# Nanobody substitutions against an XdhC Rossmann domain

The target was an XdhC Rossmann domain-containing protein from a Gemmatimonadota bacterium.

Target sequence, possibly one domain of the protein: MRTATAWDAGPLKTFEPLRADRPPGAAATLTRDGRFMEERLTLAPRVLVFGAGHVGAAIARAAAAAGFRVVVVDDRADYADASRFPDGIAVLAAEVEAALTRYPLTSTDAVVIATRGHRNDALILERVAPSAAGYVGLLGSRRKKIVVTKGLTTAGVPAKSLRRVRVPVGLAIGAVTPEEIAVSVVAELIAWRRRAS

Starting nanobody, numbered sequentially along the chain: QVQLVETGGGLVQPGGSLKLSCAASGSPLTMYSTGWYRQAPGKQRELVATMFLSGYTNSEDSVKGRFTISRDNAKNTVYLQMNSLKPEDTAVYYCNAFDVLDISNNYWGQGTQVTVSS

Modelled complex:
Amino acid sequence: MRTATAWDAGPLKTFEPLRADRPPGAAATLTRDGRFMEERLTLAPRVLVFGAGHVGAAIARAAAAAGFRVVVVDDRADYADASRFPDGIAVLAAEVEAALTRYPLTSTDAVVIATRGHRNDALILERVAPSAAGYVGLLGSRRKKIVVTKGLTTAGVPAKSLRRVRVPVGLAIGAVTPEEIAVSVVAELIAWRRRAS
Amino acid sequence: QVQLVETGGGLVQPGGSLKLSCAASGSPLTMYSTGWYRQAPGKQRELVATMFLSGYTNSEDSVKGRFTISRDNAKNTVYLQMNSLKPEDTAVYYCNAFDVLDISNNYWGQGTQVTVSS
């Protein structure tokens, strides 16, 4: 239809292109004088998920859908397989020390620990709990927190570093499935992110 | 269960070096948090150095830069390299291994004497 293709709605709005070095999550704002104001981009928080099993993968997918920059880490190469995850989720087959070398933690980073077993969880937590990460969550029960905390404190991890660890990770909403657990975790991550701003 | 046997203690002059060994049998040391402790006469046993589950190590402030903990998984042995020894390092040195998931599973060697004296 020729008249439909020739008819454009209202005046064109002009937008300044975002710079390539800007972090995602920024928004454009039009000023009252009609000029595009350059946004001050803030880097979206990064979430490192240790463990690419069913629960860890569900958390990673839900966090990515909520706008977090997600890295999944598992020391088992067949679990740390990028084909298991949507585009945009970084996947790393590594042990904890190599992962932290590749992705050094800052106060804007969150870590969620959801590995295949209590020993692997403790192994990761001993390095992550005293780190600069702004959020540390551990999949498991309150009983698991008590056991792991006592053992790691006895091994020499500062008790202050362990007290900030969220166990069970996620909001207490009665979640039972991997997907429900992921929702509860991402809800807590959102609350953390918004409270820190 | 794990059994721990320390060796390598002895008499050494100030400024000297010693390397302590803790040979383990029964279970792999990689299953445990391991460390070295020392007890000087009249004092409480104190942590000197730790080998965490991850393989990360830490030496306590009093020995940092002088003592290094290491592990050889093939020999199932943890070591303490002690350099620049001082008289205040004189103590019985103990190897420890424990399960961070059940701290009642806590194993000690018999200890080895280190004496730093001119």
């Amino acid at each position: 239809m020729r008249t439909a293709t020739a008819w454009d709605a209202g005046p064109l709005k002009t937008f300044e292109p975002l710079r390539a070095d800007r972090p995602p999550g920024a928004a454009a704002t039009l000023t009252r004088d009609g000029r595009f104001m350059e946004e001050r981009l803030t880097l979206a928080p990064r979430v490192l998920v240790f463990g690419a099993g069913h629960v860890g993968a569900a958390i990673a997918r839900a966090a990515a859908a909520a706008g977090f920059r997600v890295v999944v880490v598992d020391d088992r190469a067949d679990y740390a397989d990028a084909s298991r995850f949507p585009d945009g989720i970084a996947v790393l087959a590594a042990e904890v020390e190599a992962a932290l070398t590749r992705y050094p933690l800052t106060s804007t980073d969150a870590v969620v620990i959801a590995t295949r077993g209590h020993r692997n969880d403790a192994l990761i937590l001993e390095r992550v709990a005293p780190s600069a990460a702004g959020y540390v969550g551990l999949l498991g029960s309150r009983r698991k927190k008590i056991v792991v905390t006592k053992g790691l404190t006895t091994a020499g991890v500062p008790a202050k570093s362990l007290r900030r660890v969220r166990v069970p990770v996620g909001l207490a909403i009665g979640a039972v499935t991997p997907e429900e657990i992921a929702v509860s975790v991402v809800a807590e991550l959102i609350a953390w992110r918004r409270r820190a701003s | 269960q794990v059994q721990l046997v320390e060796t390598g203690g002895g008499l050494v002059q100030p400024g000297g070096s010693l390397k302590l060994s803790c040979a383990a049998s029964g279970s792999p040391l990689t299953m445990y948090s391991t460390g070295w402790y020392r007890q000087a006469p009249g004092k409480q046993r104190e942590l000197v150095a730790t080998m965490f589950l991850s393989g990360y190590t830490n030496s306590e402030d009093s020995v940092k830069g002088r003592f290094t903990i290491s592990r050889d998984n093939a020999k199932n042995t943890v070591y303490l390299q002690m350099n620049s020894l001082k008289p205040e390092d004189t103590a019985v040195y103990y190897c420890n291994a424990f399960d961070v998931l059940d701290i009642s599973n806590n194993y000690w060697g018999q200890g080895t004497q280190v004496t730093v004296s001119s």

All structures and outcomes here are computational predictions, and none has been checked in the lab.

## CDR2 and the target's Glu126

The first design changed the binder's phenylalanine 52 to methionine, and the modelled interaction got stronger. Phe52, in CDR2, had rested against the target's Glu126 and Ala155, which belong to separate helices. Met52 kept the contact with Glu126 and traded Ala155 for Gly156 and Val157 just beyond it. A slim, flexible side chain may have followed this surface more easily than a rigid ring. This design became the baseline.

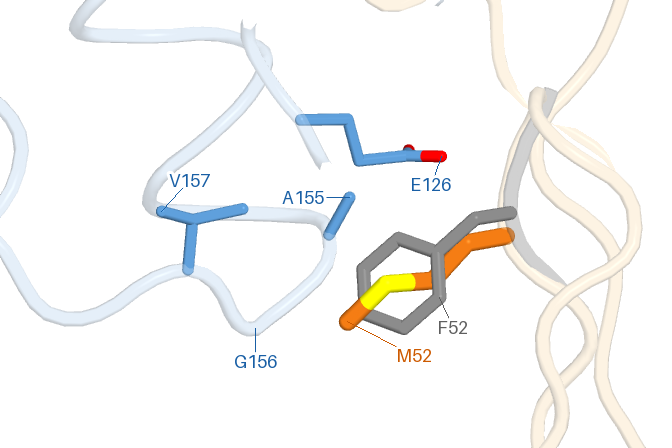
Phenylalanine 52 to methionine, with the old side chain in gray, the new one in orange, and target residues Glu126, Ala155, Gly156 and Val157 in blue. Each close-up shows one of several predicted models, with close polar atoms joined by dashes; the description keeps to bonds found in a majority of the models.

Next door, changing leucine 53 to methionine had a positive predicted effect. Leu53 had lain along the target's Arg119, Ala122 and Leu123, with its backbone hydrogen-bonded to Glu126. Met53 preserved all of this and also nestled against Glu126, although the binder's Ser54 lost touch with Leu123. The longer, unbranched chain probably covered more of the helix while staying nonpolar. Met53 joined Met52 in the baseline.

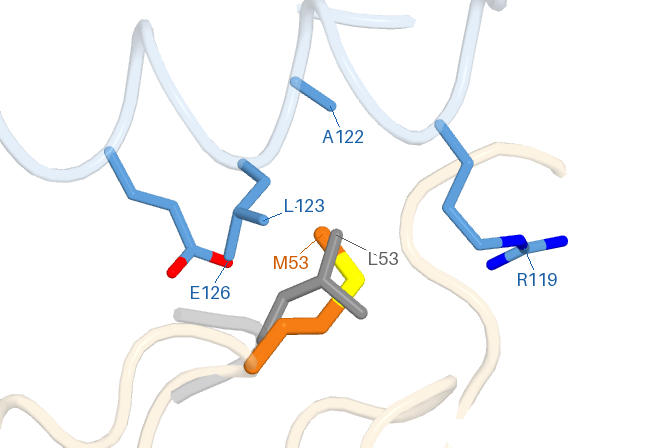
Leucine 53 to methionine, beside the target's Arg119, Ala122, Leu123 and Glu126.

## Along the helix bearing Arg119

With the CDR3 substitution aspartate 99 to threonine, the nanobody was expected to be a much weaker binder. Asp99 had formed a salt bridge with the target's Arg119, whereas the neutral Thr99 found no lasting partner. The binder's Leu101 also came away from Arg119, and its Ser54 lost a hydrogen bond to Glu126. New hydrogen bonds appeared, from the binder's Ser33 to Glu126 and from its Thr50 to the backbone of Ala155, but they apparently could not make up for the charge pair. The baseline kept Asp99.

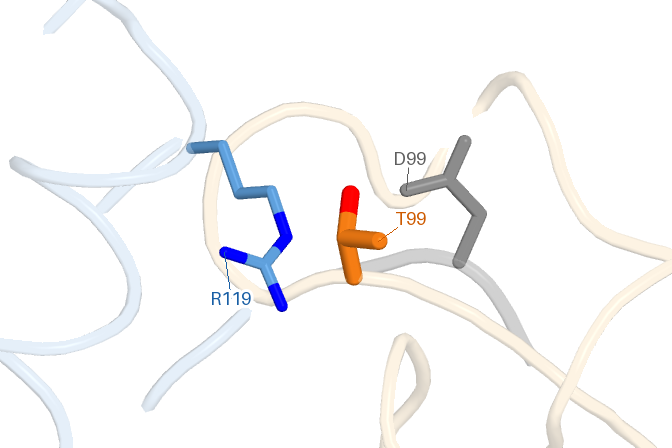
Aspartate 99 to threonine, with the target's Arg119.

Back in CDR2, changing methionine 53 to asparagine made the modelled interaction far weaker. Met53 had stretched from the target's Arg119 to Glu126, but with Asn53 the nanobody could not be placed reliably. A short, polar amide was probably a poor match for Ala122 and Leu123, a nonpolar patch that had accepted both leucine and methionine. Met53 stayed.

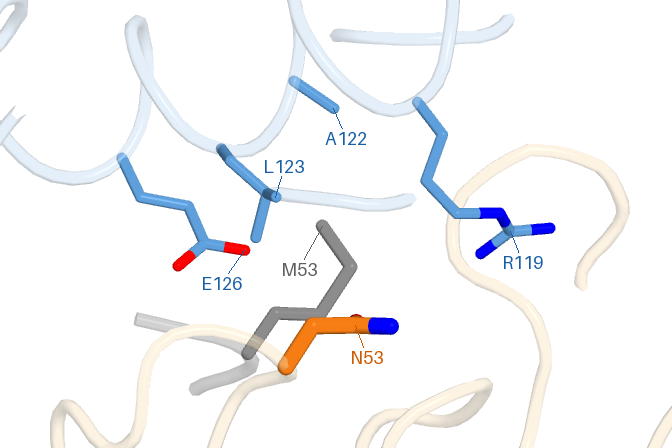
Methionine 53 to asparagine, near the target's Arg119, Ala122, Leu123 and Glu126.

## The surface around Leu152

Changing serine 33 to tryptophan, in CDR1, left the modelled interaction about as strong as before. Ser33 had only grazed the target's Ala155. The much larger Trp33 hydrogen-bonded to Glu126 and leaned against Leu152, Ala155 and Val157. Its neighbours changed partners too: the binder's Met52 left Gly156 and Val157 for Arg127, while Ser54 left Arg127 and formed a hydrogen bond with Glu97. The gains and losses may simply have cancelled, and the substitution was not carried forward.

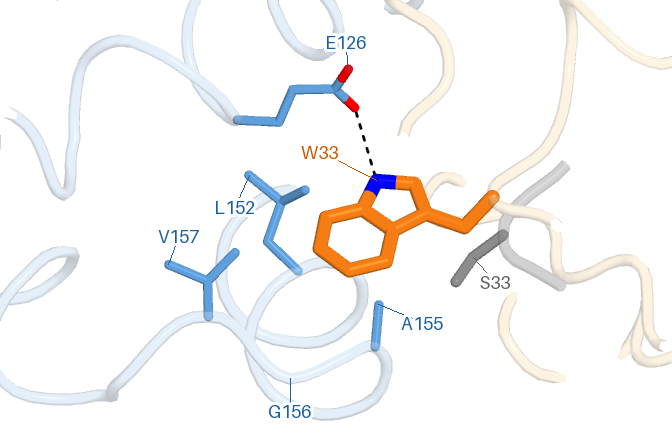
Serine 33 to tryptophan, among the target's Glu126, Leu152, Ala155, Gly156 and Val157.

In CDR3, the predicted effect of valine 100 to methionine was strongly negative. Val100 had sat against Gly151 and Leu152 on a target helix, and with Met100 no trustworthy binding arrangement emerged. Because glycine has no side chain, a partner can approach the helix closely there. That may have suited compact valine while leaving too little room for methionine. The baseline retained Val100.

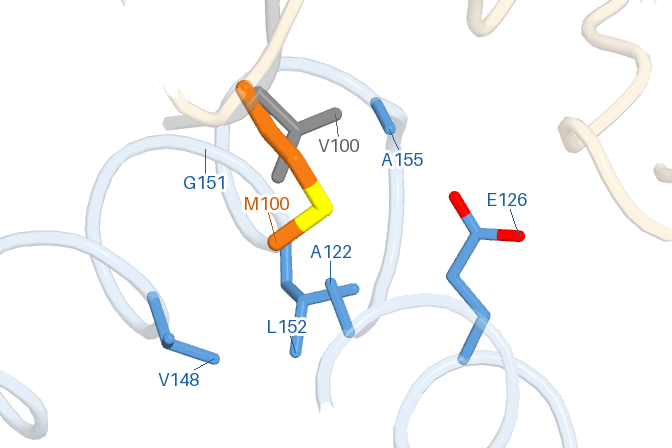
Valine 100 to methionine, surrounded by the target's Ala122, Glu126, Val148, Gly151, Leu152 and Ala155.

## Around His118 and Arg119

Another design changed aspartate 99 to asparagine, and the modelled interaction weakened sharply. The baseline's salt bridge to the target's Arg119 gave way to a complex too uncertain to interpret. Asparagine has nearly the shape of aspartate and can still form hydrogen bonds, but it carries no charge. Together with the threonine result, this suggested that the negative charge itself mattered, and Asp99 remained.

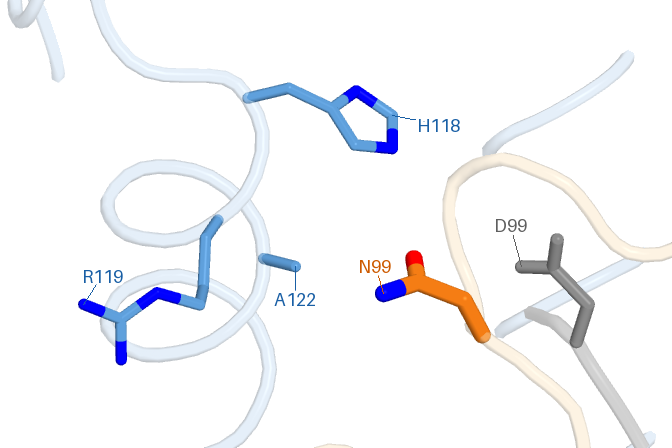
Aspartate 99 to asparagine, beside the target's His118, Arg119 and Ala122.

Replacing the binder's leucine 101 with phenylalanine was expected to give a far weaker binder. Leu101, also in CDR3, had been tucked against the target's His118 and Arg119, while the Phe101 design had no dependable position on the target. Both side chains are hydrophobic, so the wider, flatter ring may have been the obstacle. Leu101 was kept.

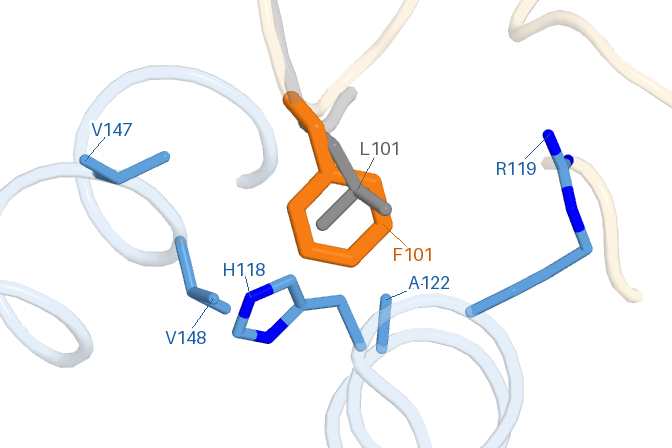
Leucine 101 to phenylalanine, with the target's His118, Arg119, Ala122, Val147 and Val148.

Changing leucine 101 to glutamine had a large negative predicted effect. Again, it was unclear how the nanobody would sit. Glutamine is close to leucine in size, so bulk alone was an unlikely explanation. Although the target's His118 and Arg119 are polar residues, the face of a histidine ring and the carbon stem of an arginine can make good partners for a nonpolar side chain. The baseline was unchanged.

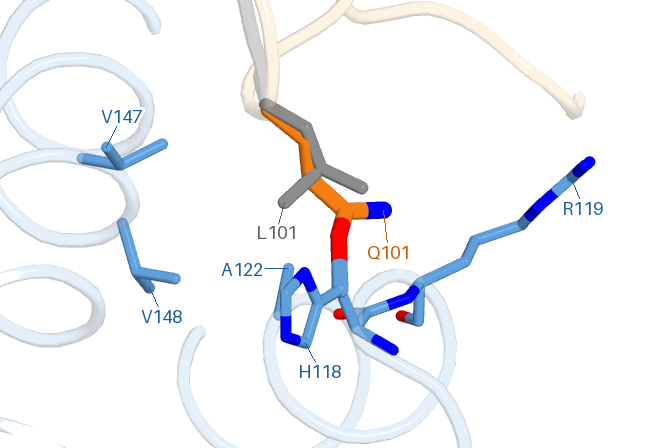
Leucine 101 to glutamine, near the target's His118, Arg119, Ala122, Val147 and Val148.

In CDR1, methionine 31 to aspartate had an essentially neutral predicted effect. Met31 had touched the target's Arg119 and hydrogen-bonded to it through the backbone, and Asp31 did the same without adding a salt bridge. Since a backbone bond can survive a change of side chain, this position plausibly depended more on the path of the loop than on the residue's identity. The baseline kept Met31.

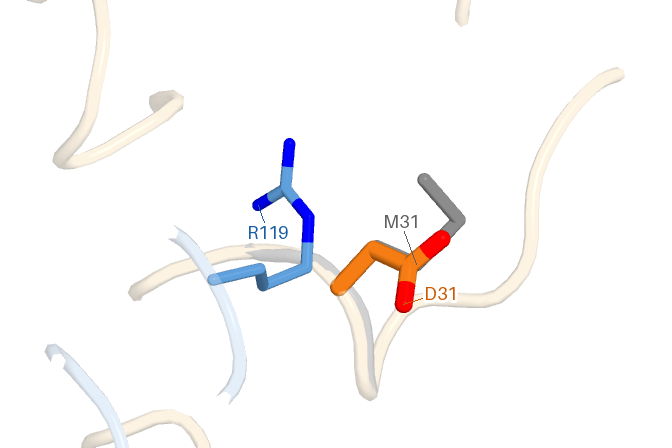
Methionine 31 to aspartate at the target's Arg119, with the old binder superimposed on the new pose.

## Between and beside the helices

When methionine 52 was changed to isoleucine, the modelled interaction became much weaker. Ile52 still met the target's Glu126, but it touched Ala155 in place of Gly156 and Val157, just as the original phenylalanine had. Both residues are bulkier near the backbone than methionine, so an unbranched chain may have fitted best here. The contacts alone did not explain the size of the drop. Met52 stayed.

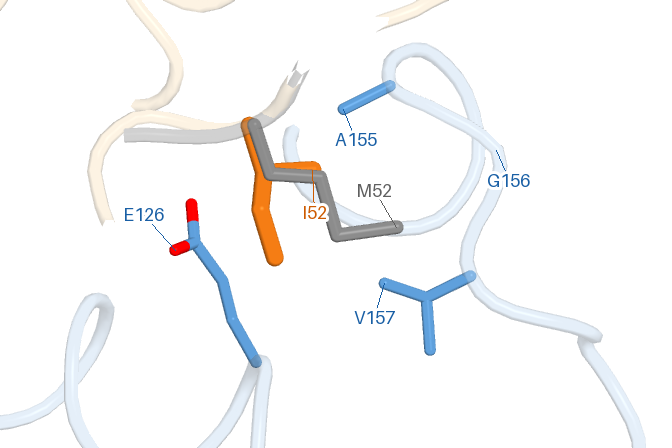
Methionine 52 to isoleucine, with the target's Glu126, Ala155, Gly156 and Val157.

The predicted effect of leucine 101 to histidine was heavily negative. Leucine's contacts with the target's His118 and Arg119 had no clear counterpart, because the complex could not be modelled with confidence. Histidine combines a flat ring with polarity, features that had each fared badly here in phenylalanine and glutamine. The substitution was dropped.

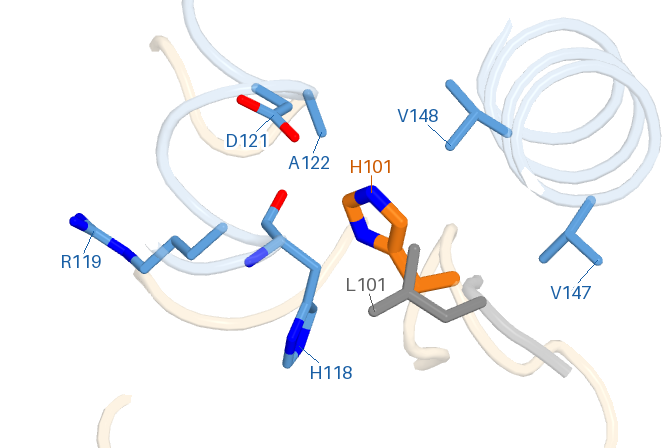
Leucine 101 to histidine, among the target's His118, Arg119, Asp121, Ala122, Val147 and Val148.

Changing tyrosine 56 to aspartate, in CDR2, gave what was expected to be a weaker binder. Tyr56 had only brushed the target's Arg127, whereas Asp56 formed a salt bridge with it, so the contacts did not account for the result. One possibility is that the charge pair failed to repay the cost of drawing both groups away from water. Tyr56 remained in the baseline.

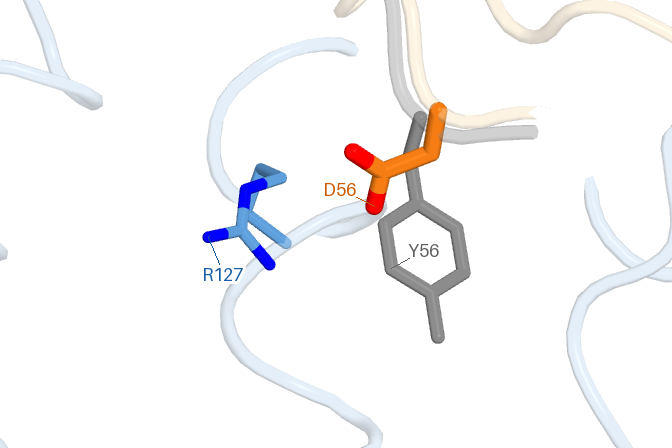
Tyrosine 56 to aspartate, opposite the target's Arg127.

With leucine 101 changed to tyrosine, the modelled interaction was far weaker. No credible arrangement replaced the one in which Leu101 met the target's His118 and Arg119. Tyrosine adds a polar hydroxyl to an already large ring, and its result supported the inference that this spot needed a nonpolar side chain of leucine's size and shape. Leu101 was retained.

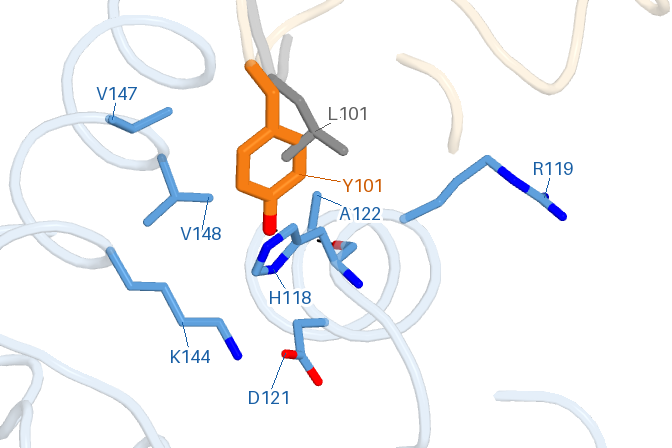
Leucine 101 to tyrosine, with the target's His118, Arg119, Asp121, Ala122, Lys144, Val147 and Val148.

Changing phenylalanine 98 to leucine, in CDR3, strengthened the modelled interaction. Leu98 touched the target's Thr154 and Ala155 just as Phe98 had, and the differences lay elsewhere. The binder's Ser33 gained a hydrogen bond to Glu126, Ser54 exchanged its backbone bond to Glu126 for a hydrogen bond to Glu97, and Met52 moved from Gly156 and Val157 to Arg127. The smaller side chain may have let the loops settle more comfortably, though similar shifts had brought no gain with Trp33. This design became the baseline.

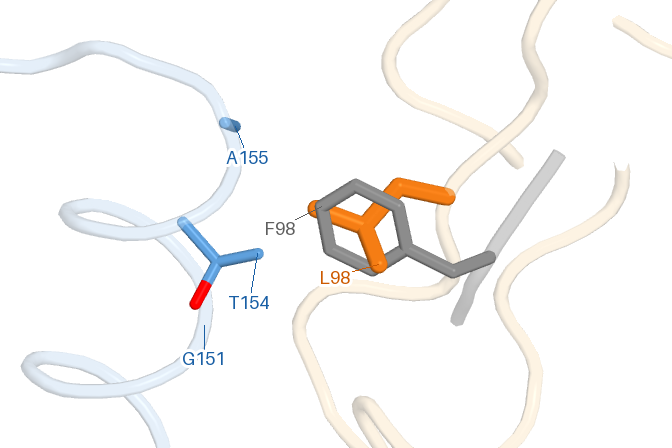
Phenylalanine 98 to leucine, beside the target's Gly151, Thr154 and Ala155.

## What this target wants from a binder

The best design carried Met52, Met53 and Leu98. Its interface was modelled with confidence, and it was expected to be a much stronger binder than the starting nanobody.

Final sequence: QVQLVETGGGLVQPGGSLKLSCAASGSPLTMYSTGWYRQAPGKQRELVATMMMSGYTNSEDSVKGRFTISRDNAKNTVYLQMNSLKPEDTAVYYCNALDVLDISNNYWGQGTQVTVSS

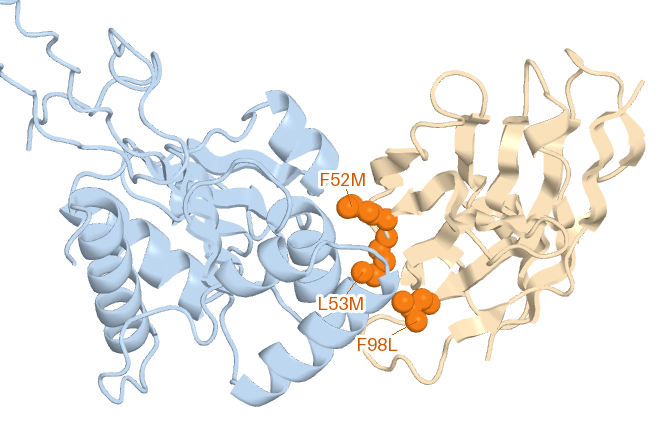
The final complex, with the target in pale blue, the binder in pale orange, and side chains that differ from the start as orange spheres.

Around the target's Arg119, the predictions favored a negative charge at binder position 99 and leucine at 101, with the backbone of residue 31 supplying a hydrogen bond. Near the target's Ala122 to Arg127, they favored flexible, nonpolar methionines at 52 and 53, flanked by Ser33 and Ser54 as hydrogen-bond partners for the target's Glu126 and Glu97. Against the target's Gly151 to Ala155, they favored modestly sized aliphatic residues: leucine at 98 and valine at 100.

They argued against removing the charge at 99, placing rings or polar groups at 101, lengthening 100, or using isoleucine at 52 or asparagine at 53. Extra contacts were no guarantee of a better prediction, since tryptophan at 33 brought no net gain and aspartate at 56 lost ground despite its salt bridge.